User: The target is a STAS/SEC14 domain-containing protein from Hymenobacter, possibly just one domain of it.

Target sequence: MSLPFTKEITYTSSALCNVVCHPDGYLRLDWKNARATSAEVRETYQQVAAALKRYGLRKILSIHDHRQPIPLDVQKWMTDEWIPSTVLATGWAYCAVVESHQPLTRLAVKAIISVSSQQLTFHYSSAVEEGIAWLRSHN

Starting nanobody: EVQLVESGGGLVQAGGSLGLSCSASGLDDLIFESGWYRQAPGKQREFVARIFFFGITQYADTVKGRFTISRDNAKNTVYLQMNSLKPEDTAVYYCSSEDENNKRYWGQGTLVTVSS

Co-folded model of the target and the binder:
């Protein structure tokens, strides 16, 4: 048991995303409906990697329901660099993704999942509770 | 009716180059990805290359560095530039697209023969 806390801990909070460590053993990413530069999005993902490492977490719940489309250079960076390096540097194994209401965000996310599915086990979910249940079924 | 039509197949010497194209018509929905698969005689159809909606590309390991996929959105056309061709690249090449609703479409294929 690597999680000695009984309440959520906010690792970082910004206009773009809240990164929250949940006592059930996953990192929750609450993506907001905010426009951001590629650099701001990449910095957020570096904080996600740091949080996974700091708390020894293997699971992410990424909530995209209102998220703006991911810039193409960030999509490439995630698939080419960030996901492979983060998986190697941490024990990250499971990612539940709650789909966006925005079609372009959905297309971007599905592409990232398609390219990265050999490195992580993904679940593409229509609802937050479905994503949580799926993460709970994996240890 | 959605139609995908491949062209550009033919006979080429080993070490040579060949360009394939795939023209799409009748596609009403956003396209998640378009790409190429191939089937050699007596073998299963295998993935070659694809290009996603925003332009991310993915290649099979056997063609990486030699093949390049690209797209012209104005012409609804996807291209496969094949360089440094080898006899084992001989196959029928199929164009394929998947729309935003997970429906997949296939072309009828174009034969590529690479001679020694």
């Amino acid at each position: 048991m690597s999680l000695p806390f009984t309440k959520e801990i906010t690792y970082t909070s910004s206009a773009l995303c809240n990164v929250v460590c949940h006592p059930d053993g996953y990192l929750r990413l609450d993506w907001k409906n905010a426009r951001a530069t590629s650099a701001e999005v990449r910095e957020t993902y570096q904080q996600v990697a740091a949080a996974l490492k700091r708390y020894g977490l293997r699971k992410i719940l990424s909530i995209h329901d209102h998220r703006q489309p991911i810039p193409l250079d960030v999509q490439k960076w995630m698939t080419d660099e960030w996901i492979p390096s983060t998986v190697l540097a941490t024990g990250w194994a499971y990612c539940a993704v709650v789909e966006s209401h925005q079609p372009l965000t959905r297309l971007a996310v599905k592409a990232i999942i398609s390219v990265s599915s050999q490195q992580l086990t993904f679940h593409y979910s229509s609802a937050v509770e479905e994503g949580i249940a799926w993460l709970r079924s994996h240890n | 009716e959605v139609q995908l039509v491949e062209s550009g197949g033919g006979l080429v010497q080993a070490g040579g180059s060949l360009g394939l194209s795939c023209s799409a018509s009748g596609l009403d929905d956003l396209i998640f990805e378009s790409g190429w698969y191939r089937q050699a005689p007596g073998k299963q159809r295998e993935f070659v290359a694809r290009i996603f909606f925003f332009g991310i590309t993915q290649y099979a390991d056997t063609v990486k560095g030699r093949f390049t996929i690209s797209r012209d959105n104005a012409k609804n056309t996807v291209y496969l530039q094949m360089n440094s061709l080898k006899p084992e690249d001989t196959a029928v090449y199929y164009c394929s697209s998947e729309d935003e609703n997970n429906k997949r479409y296939w072309g009828q294929g174009t034969l590529v023969t690479v001679s020694s």

Numbering each chain sequentially, where is the site?

Reply: It is mostly helical, around target residues 72–79 and 103–115. The binder faces it with L30 and F32 in CDR1, F52, F53, F54, I56 and Q58 in CDR2, and part of CDR3. All structures and outcomes here are computed predictions, untested by experiment.

User: With E33S/F53Y in the binder, is binding tightened or loosened?

Reply: Tightened, by the look of the prediction. Y53 lies against target L104 and L107 as F53 does, and position 33 has no steady contact either way. The contacts don't explain the gain or assign credit. This candidate becomes the running best, the base for further replacements.

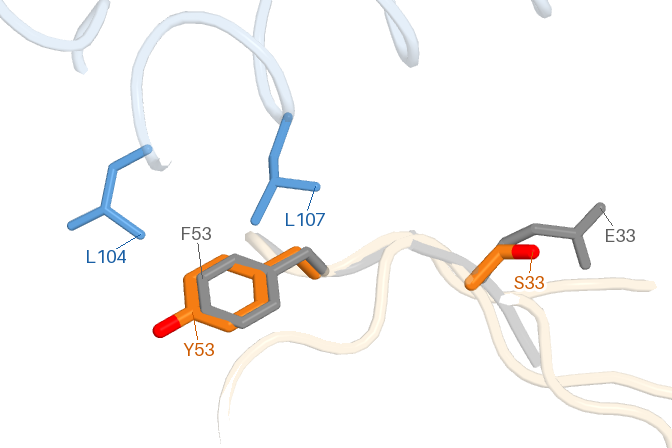
E33S/F53Y with target L104 and L107; old side chains are gray, new ones orange and target residues blue. The close-ups each come from a single predicted structure, whose polar contacts are dashed; only those that persist from model to model count as bonds in the text.

User: Is the F32L variant going to bind worse?

Reply: No, better, as predicted. Leucine keeps the phenylalanine's contacts with target L107 and K110 but gives up A111. A smaller hydrophobic side chain may fit more comfortably here. F32L is carried forward.

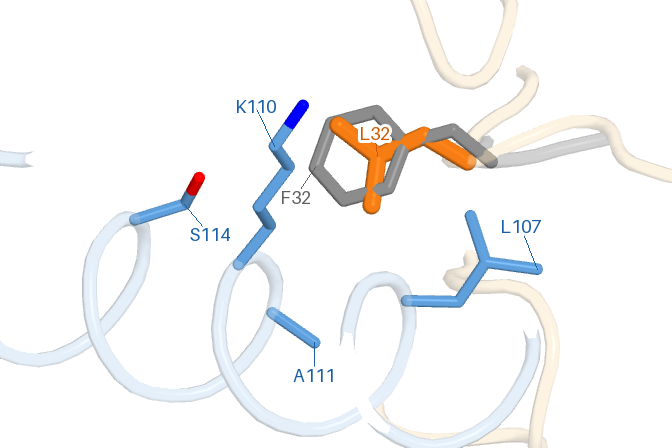
F32L with target L107, K110, A111 and S114.

User: Would I56L/E100D/N101Y tighten or loosen the grip?

Reply: Tighten it, in the model. L56 keeps target Q75 and K76 and trades L72 for hydrophobic A111 and V115. D100 retains the glutamate's salt bridge to target R106 and backbone hydrogen bond with K110, adding a K110 salt bridge and packing on R106 and L107. Position 101 still makes no steady contact. No replacement is isolated, and all three join the running best.

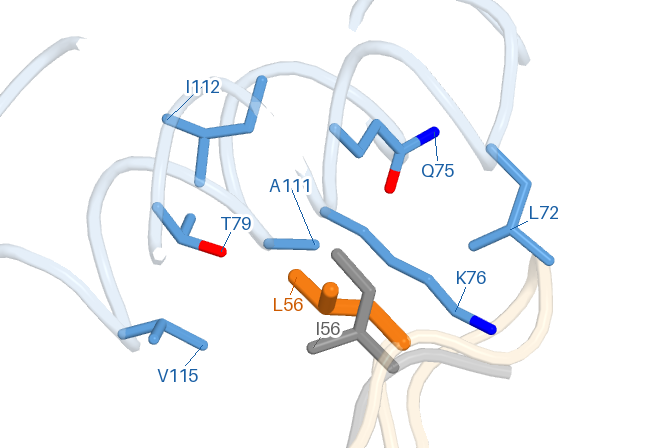
I56L with target L72, Q75, K76, T79, A111, I112 and V115.

User: With F54L/L56W, is binding tightened or loosened?

Reply: Greatly loosened, the prediction suggests. No reliable pose emerges. Losing the ring against target P69, L104 and A108 could be responsible, as could crowding by tryptophan. The running best stands.

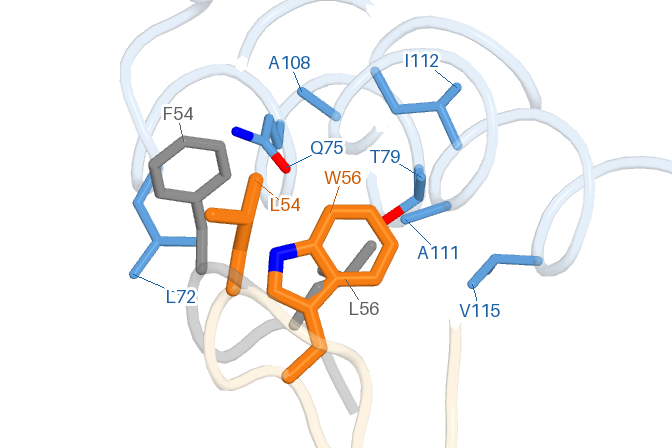
F54L/L56W with target Q75, A108, A111 and V115.

User: Is the Y53L/G55E/L56I variant going to bind worse?

Reply: Yes, far worse, by prediction, and its placement is uncertain. It alters two packing residues and puts a charge where binder G55 grazes target L72, so the cause is unresolved.

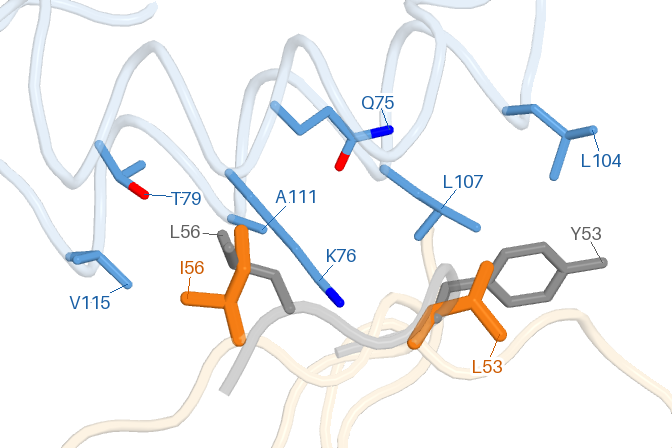
Y53L/L56I with target Q75, K76, L104, L107 and V115.

User: Would F52Y/Y53I/F54S tighten or loosen the grip?

Reply: Loosen it sharply, in the model. Position 52 loses target V115, 53 loses L104, and 54 loses P69 and L104. The serine's new hydrogen bond to target Q75 apparently cannot offset so much lost hydrophobic packing.

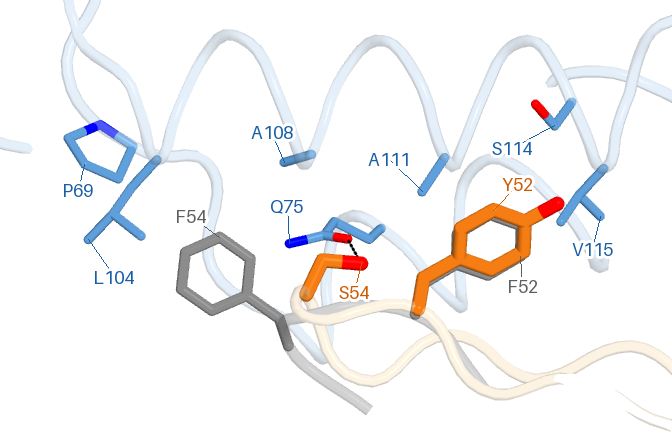
F52Y/F54S with target P69, Q75, L104, A108 and V115.

User: With L56K, is binding tightened or loosened?

Reply: Predicted to be much looser. Lysine forms a salt bridge with target D80 and touches T79 and V115, but leaves Q75, K76 and A111. Binder Y53 and F54 both lose target L104, suggesting that accommodating the charge disturbs the loop's fit.

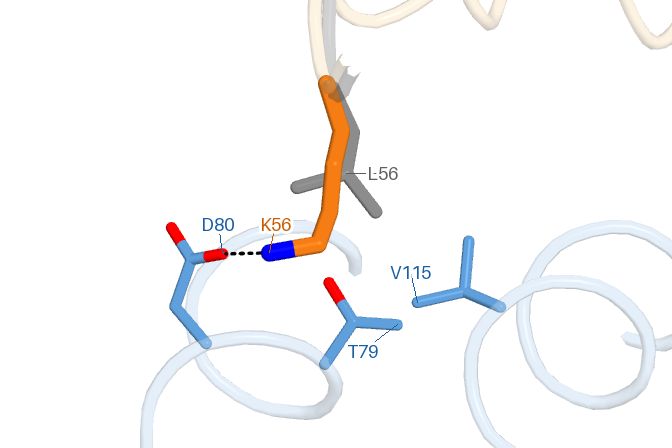
L56K with target T79, D80 and V115, the old binder laid onto the new pose.

User: Is the L30I/L32Y/D100S variant going to bind worse?

Reply: Yes, worse, as computed. I30 loses target P103 and only brushes L107, while S100 forfeits both salt bridges. New hydrogen bonds, including one from Y32 to the target K110 backbone, seem not to compensate.

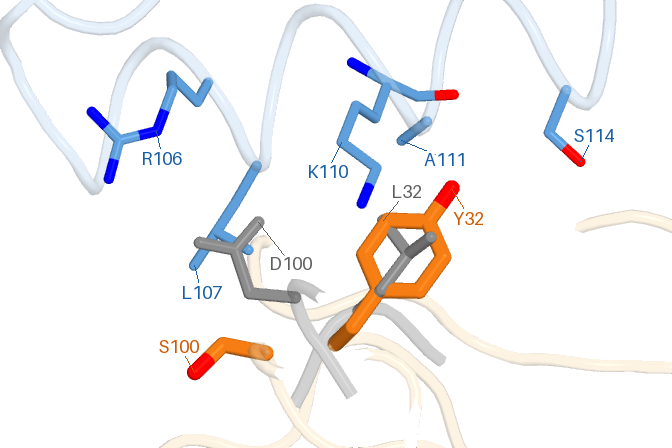
L32Y/D100S with target R106, L107, K110, A111 and S114.

User: Would G55W tighten or loosen the grip?

Reply: Loosen it greatly, the model suggests. Tryptophan, like glycine, hardly meets target L72, and binder L56 loses target V115. Glycine may permit a backbone shape that positions its neighbours.

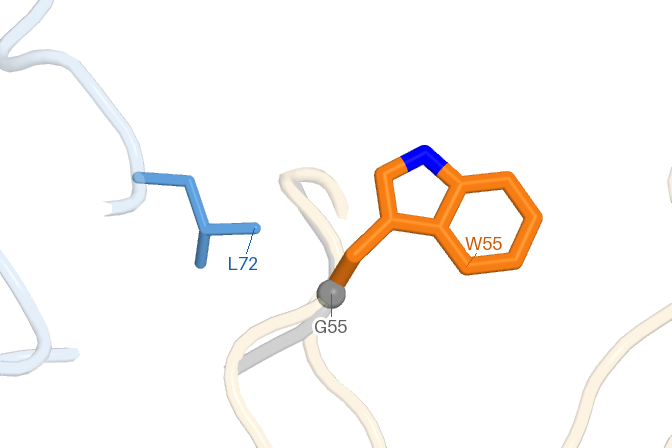
G55W with target L72.

User: With F54N, is binding tightened or loosened?

Reply: Strongly loosened, by the look of the prediction. Asparagine hydrogen-bonds to target Q75 but abandons P69, L104 and A108, and binder Y53 and L56 lose packing too. The phenyl ring probably anchors the loop in this hydrophobic patch.

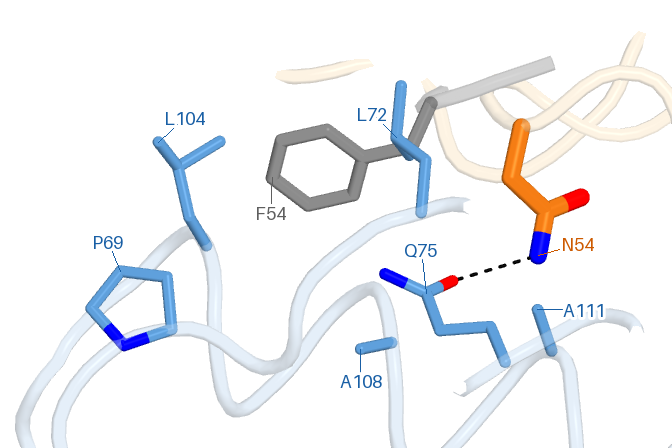
F54N with target P69, Q75, L104 and A108.

User: Is the L30Y/L32M/L56M variant going to bind worse?

Reply: Yes, far worse, by prediction. Yet all three positions keep their partners, with Y30 adding target L104 and M56 adding T79. The contacts don't explain the drop, and touching more residues need not mean fitting better.

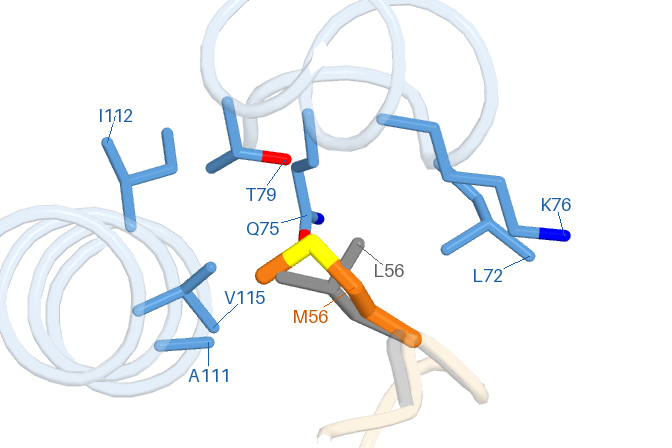
L56M with target Q75, K76, T79, A111 and V115.

User: Would F54Y/G55R/L56M tighten or loosen the grip?

Reply: Loosen it a great deal, as modelled. Y54 hydrogen-bonds to the target L104 backbone but loses packing on P69 and L104. R55 scarcely reaches target L72, M56 again adds T79, and binder D100 loses its salt bridge to target K110. Any of the replacements could be responsible.

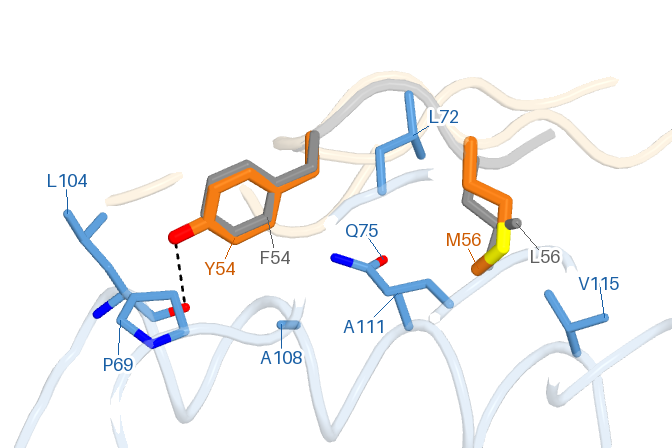
F54Y/L56M with target P69, Q75, L104, A108 and V115.

User: With Y53L alone, is binding tightened or loosened?

Reply: Loosened, the prediction says. Leucine keeps target L107 but loses L104, as isoleucine does here. An aromatic ring seems necessary to span both leucines.

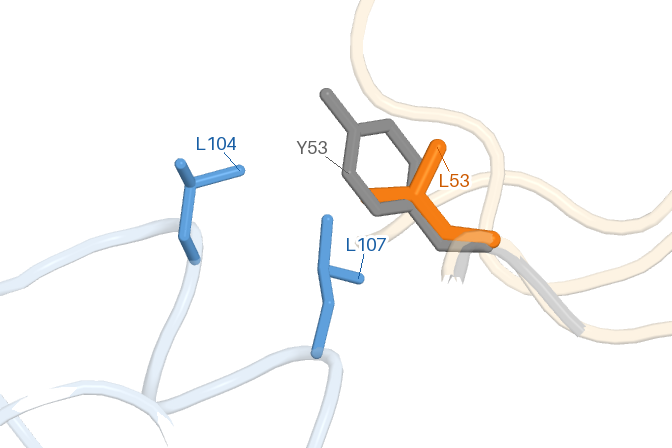
Y53L with target L104 and L107.

User: Is the N102R variant going to bind worse?

Reply: No, it is predicted to bind about equally. Asparagine only grazes target K110, and arginine rests on target Y124 instead, suggesting a peripheral position. The replacement is not kept.

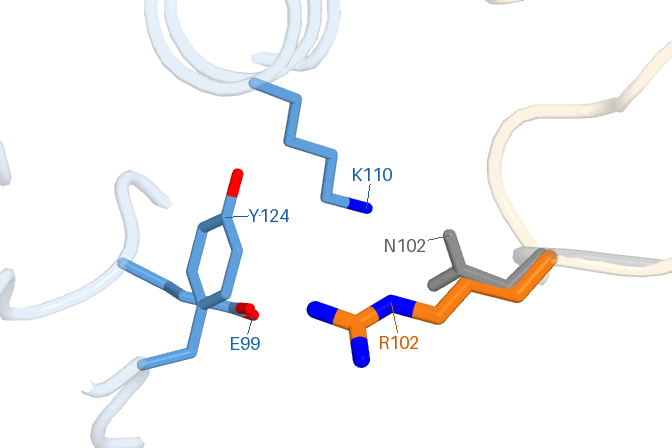
N102R with target E99, K110 and Y124.

User: Would L56Q tighten or loosen the grip?

Reply: Loosen it greatly, in the model. Glutamine exchanges packing on target Q75, K76, A111 and V115 for a hydrogen bond to T79. As with lysine, a polar tip seems ill suited to leucine's niche.

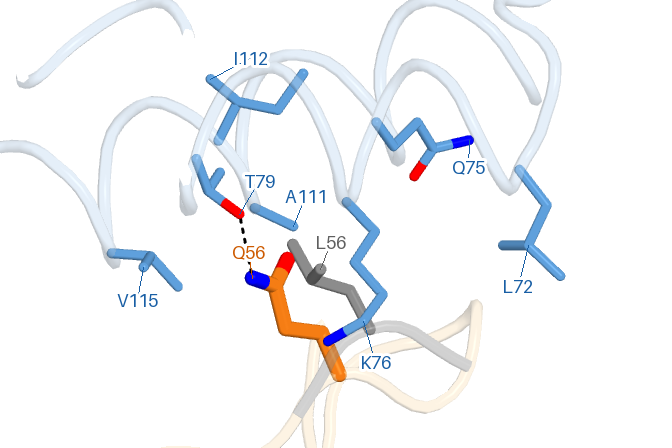
L56Q with target Q75, K76, T79, A111 and V115.

User: With L32Q/Y53F, is binding tightened or loosened?

Reply: Loosened, as computed. Both positions keep their partners, though binder D100 packs less on target R106. A polar amide beside target L107 or the missing tyrosine hydroxyl might matter, but the contacts cannot tell.

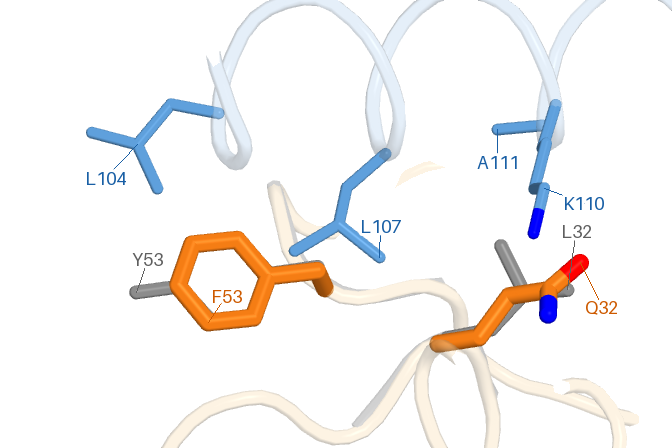
L32Q/Y53F with target L104, L107, K110 and A111.

User: Is the L30K/R50N/D100F variant going to bind worse?

Reply: Yes, far worse, by prediction, with no dependable pose. It removes the acid paired with target R106 and K110 and puts a charge where L30 meets target P103 and L107. Either could hurt; binder R50 only skims target S114 in the running best.

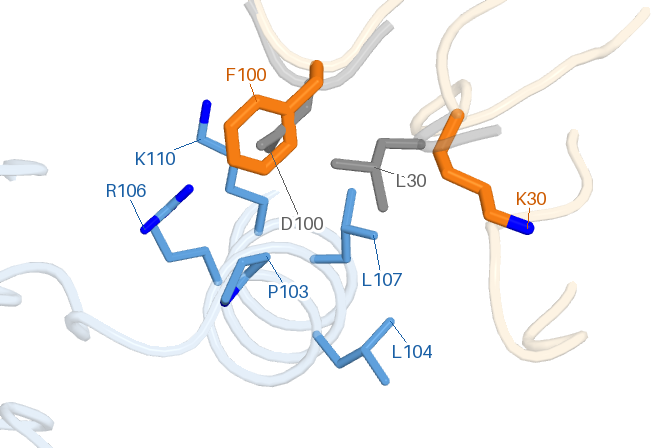
L30K/D100F with target P103, R106, L107 and K110.

User: Would L30R/N102L tighten or loosen the grip?

Reply: Loosen it severely, the model suggests, and again no pose is trustworthy. Since position 102 tolerates arginine, the likelier cause is R30, a positive charge in a hydrophobic spot near target R106. That replacement is not tested alone, though.

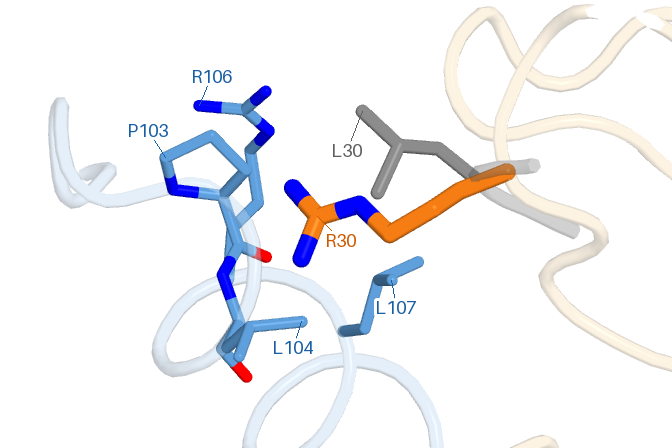
L30R with target P103, L104, R106 and L107, the variant laid onto the earlier design's pose.

User: Which design is best overall?

Reply: The candidate carrying F32L/E33S/F53Y/I56L/E100D/N101Y. It is predicted to bind far better than the start, with a confidently modelled interface.

Final sequence: EVQLVESGGGLVQAGGSLGLSCSASGLDDLILSSGWYRQAPGKQREFVARIFYFGLTQYADTVKGRFTISRDNAKNTVYLQMNSLKPEDTAVYYCSSEDDYNKRYWGQGTLVTVSS

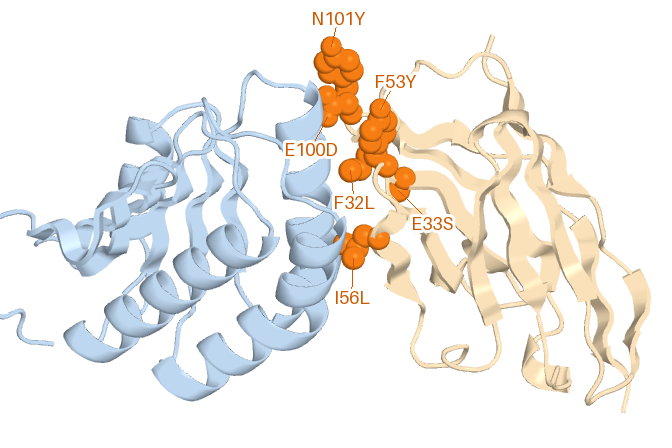
The final complex, target pale blue and binder pale orange, with side chains that differ from the start as orange spheres.

User: What does this target want from a binder?

Reply: The predictions favor well-fitted hydrophobic packing with an acid alongside. In CDR2, the clearest preferences are phenylalanine at 54 against target P69, L104 and A108, an aromatic at 53 across L104 and L107, and leucine at 56 among Q75, K76, A111 and V115. Glycine is favored at 55, and binder F52 and Q58 also cover target V115.

In CDR1, leucine beats phenylalanine at 32, and leucine at 30 covers target P103 and L107. In CDR3, aspartate at 100 pairs with target R106 and K110. The evidence for 30, 52 and 100 comes only from combined replacements, and 58 is never varied.

The predictions argue against polar or charged side chains at 54 and 56, bulk at 55, and probably positive charge at 30. Here, a new hydrogen bond or salt bridge is not expected to repay the hydrophobic packing it displaces.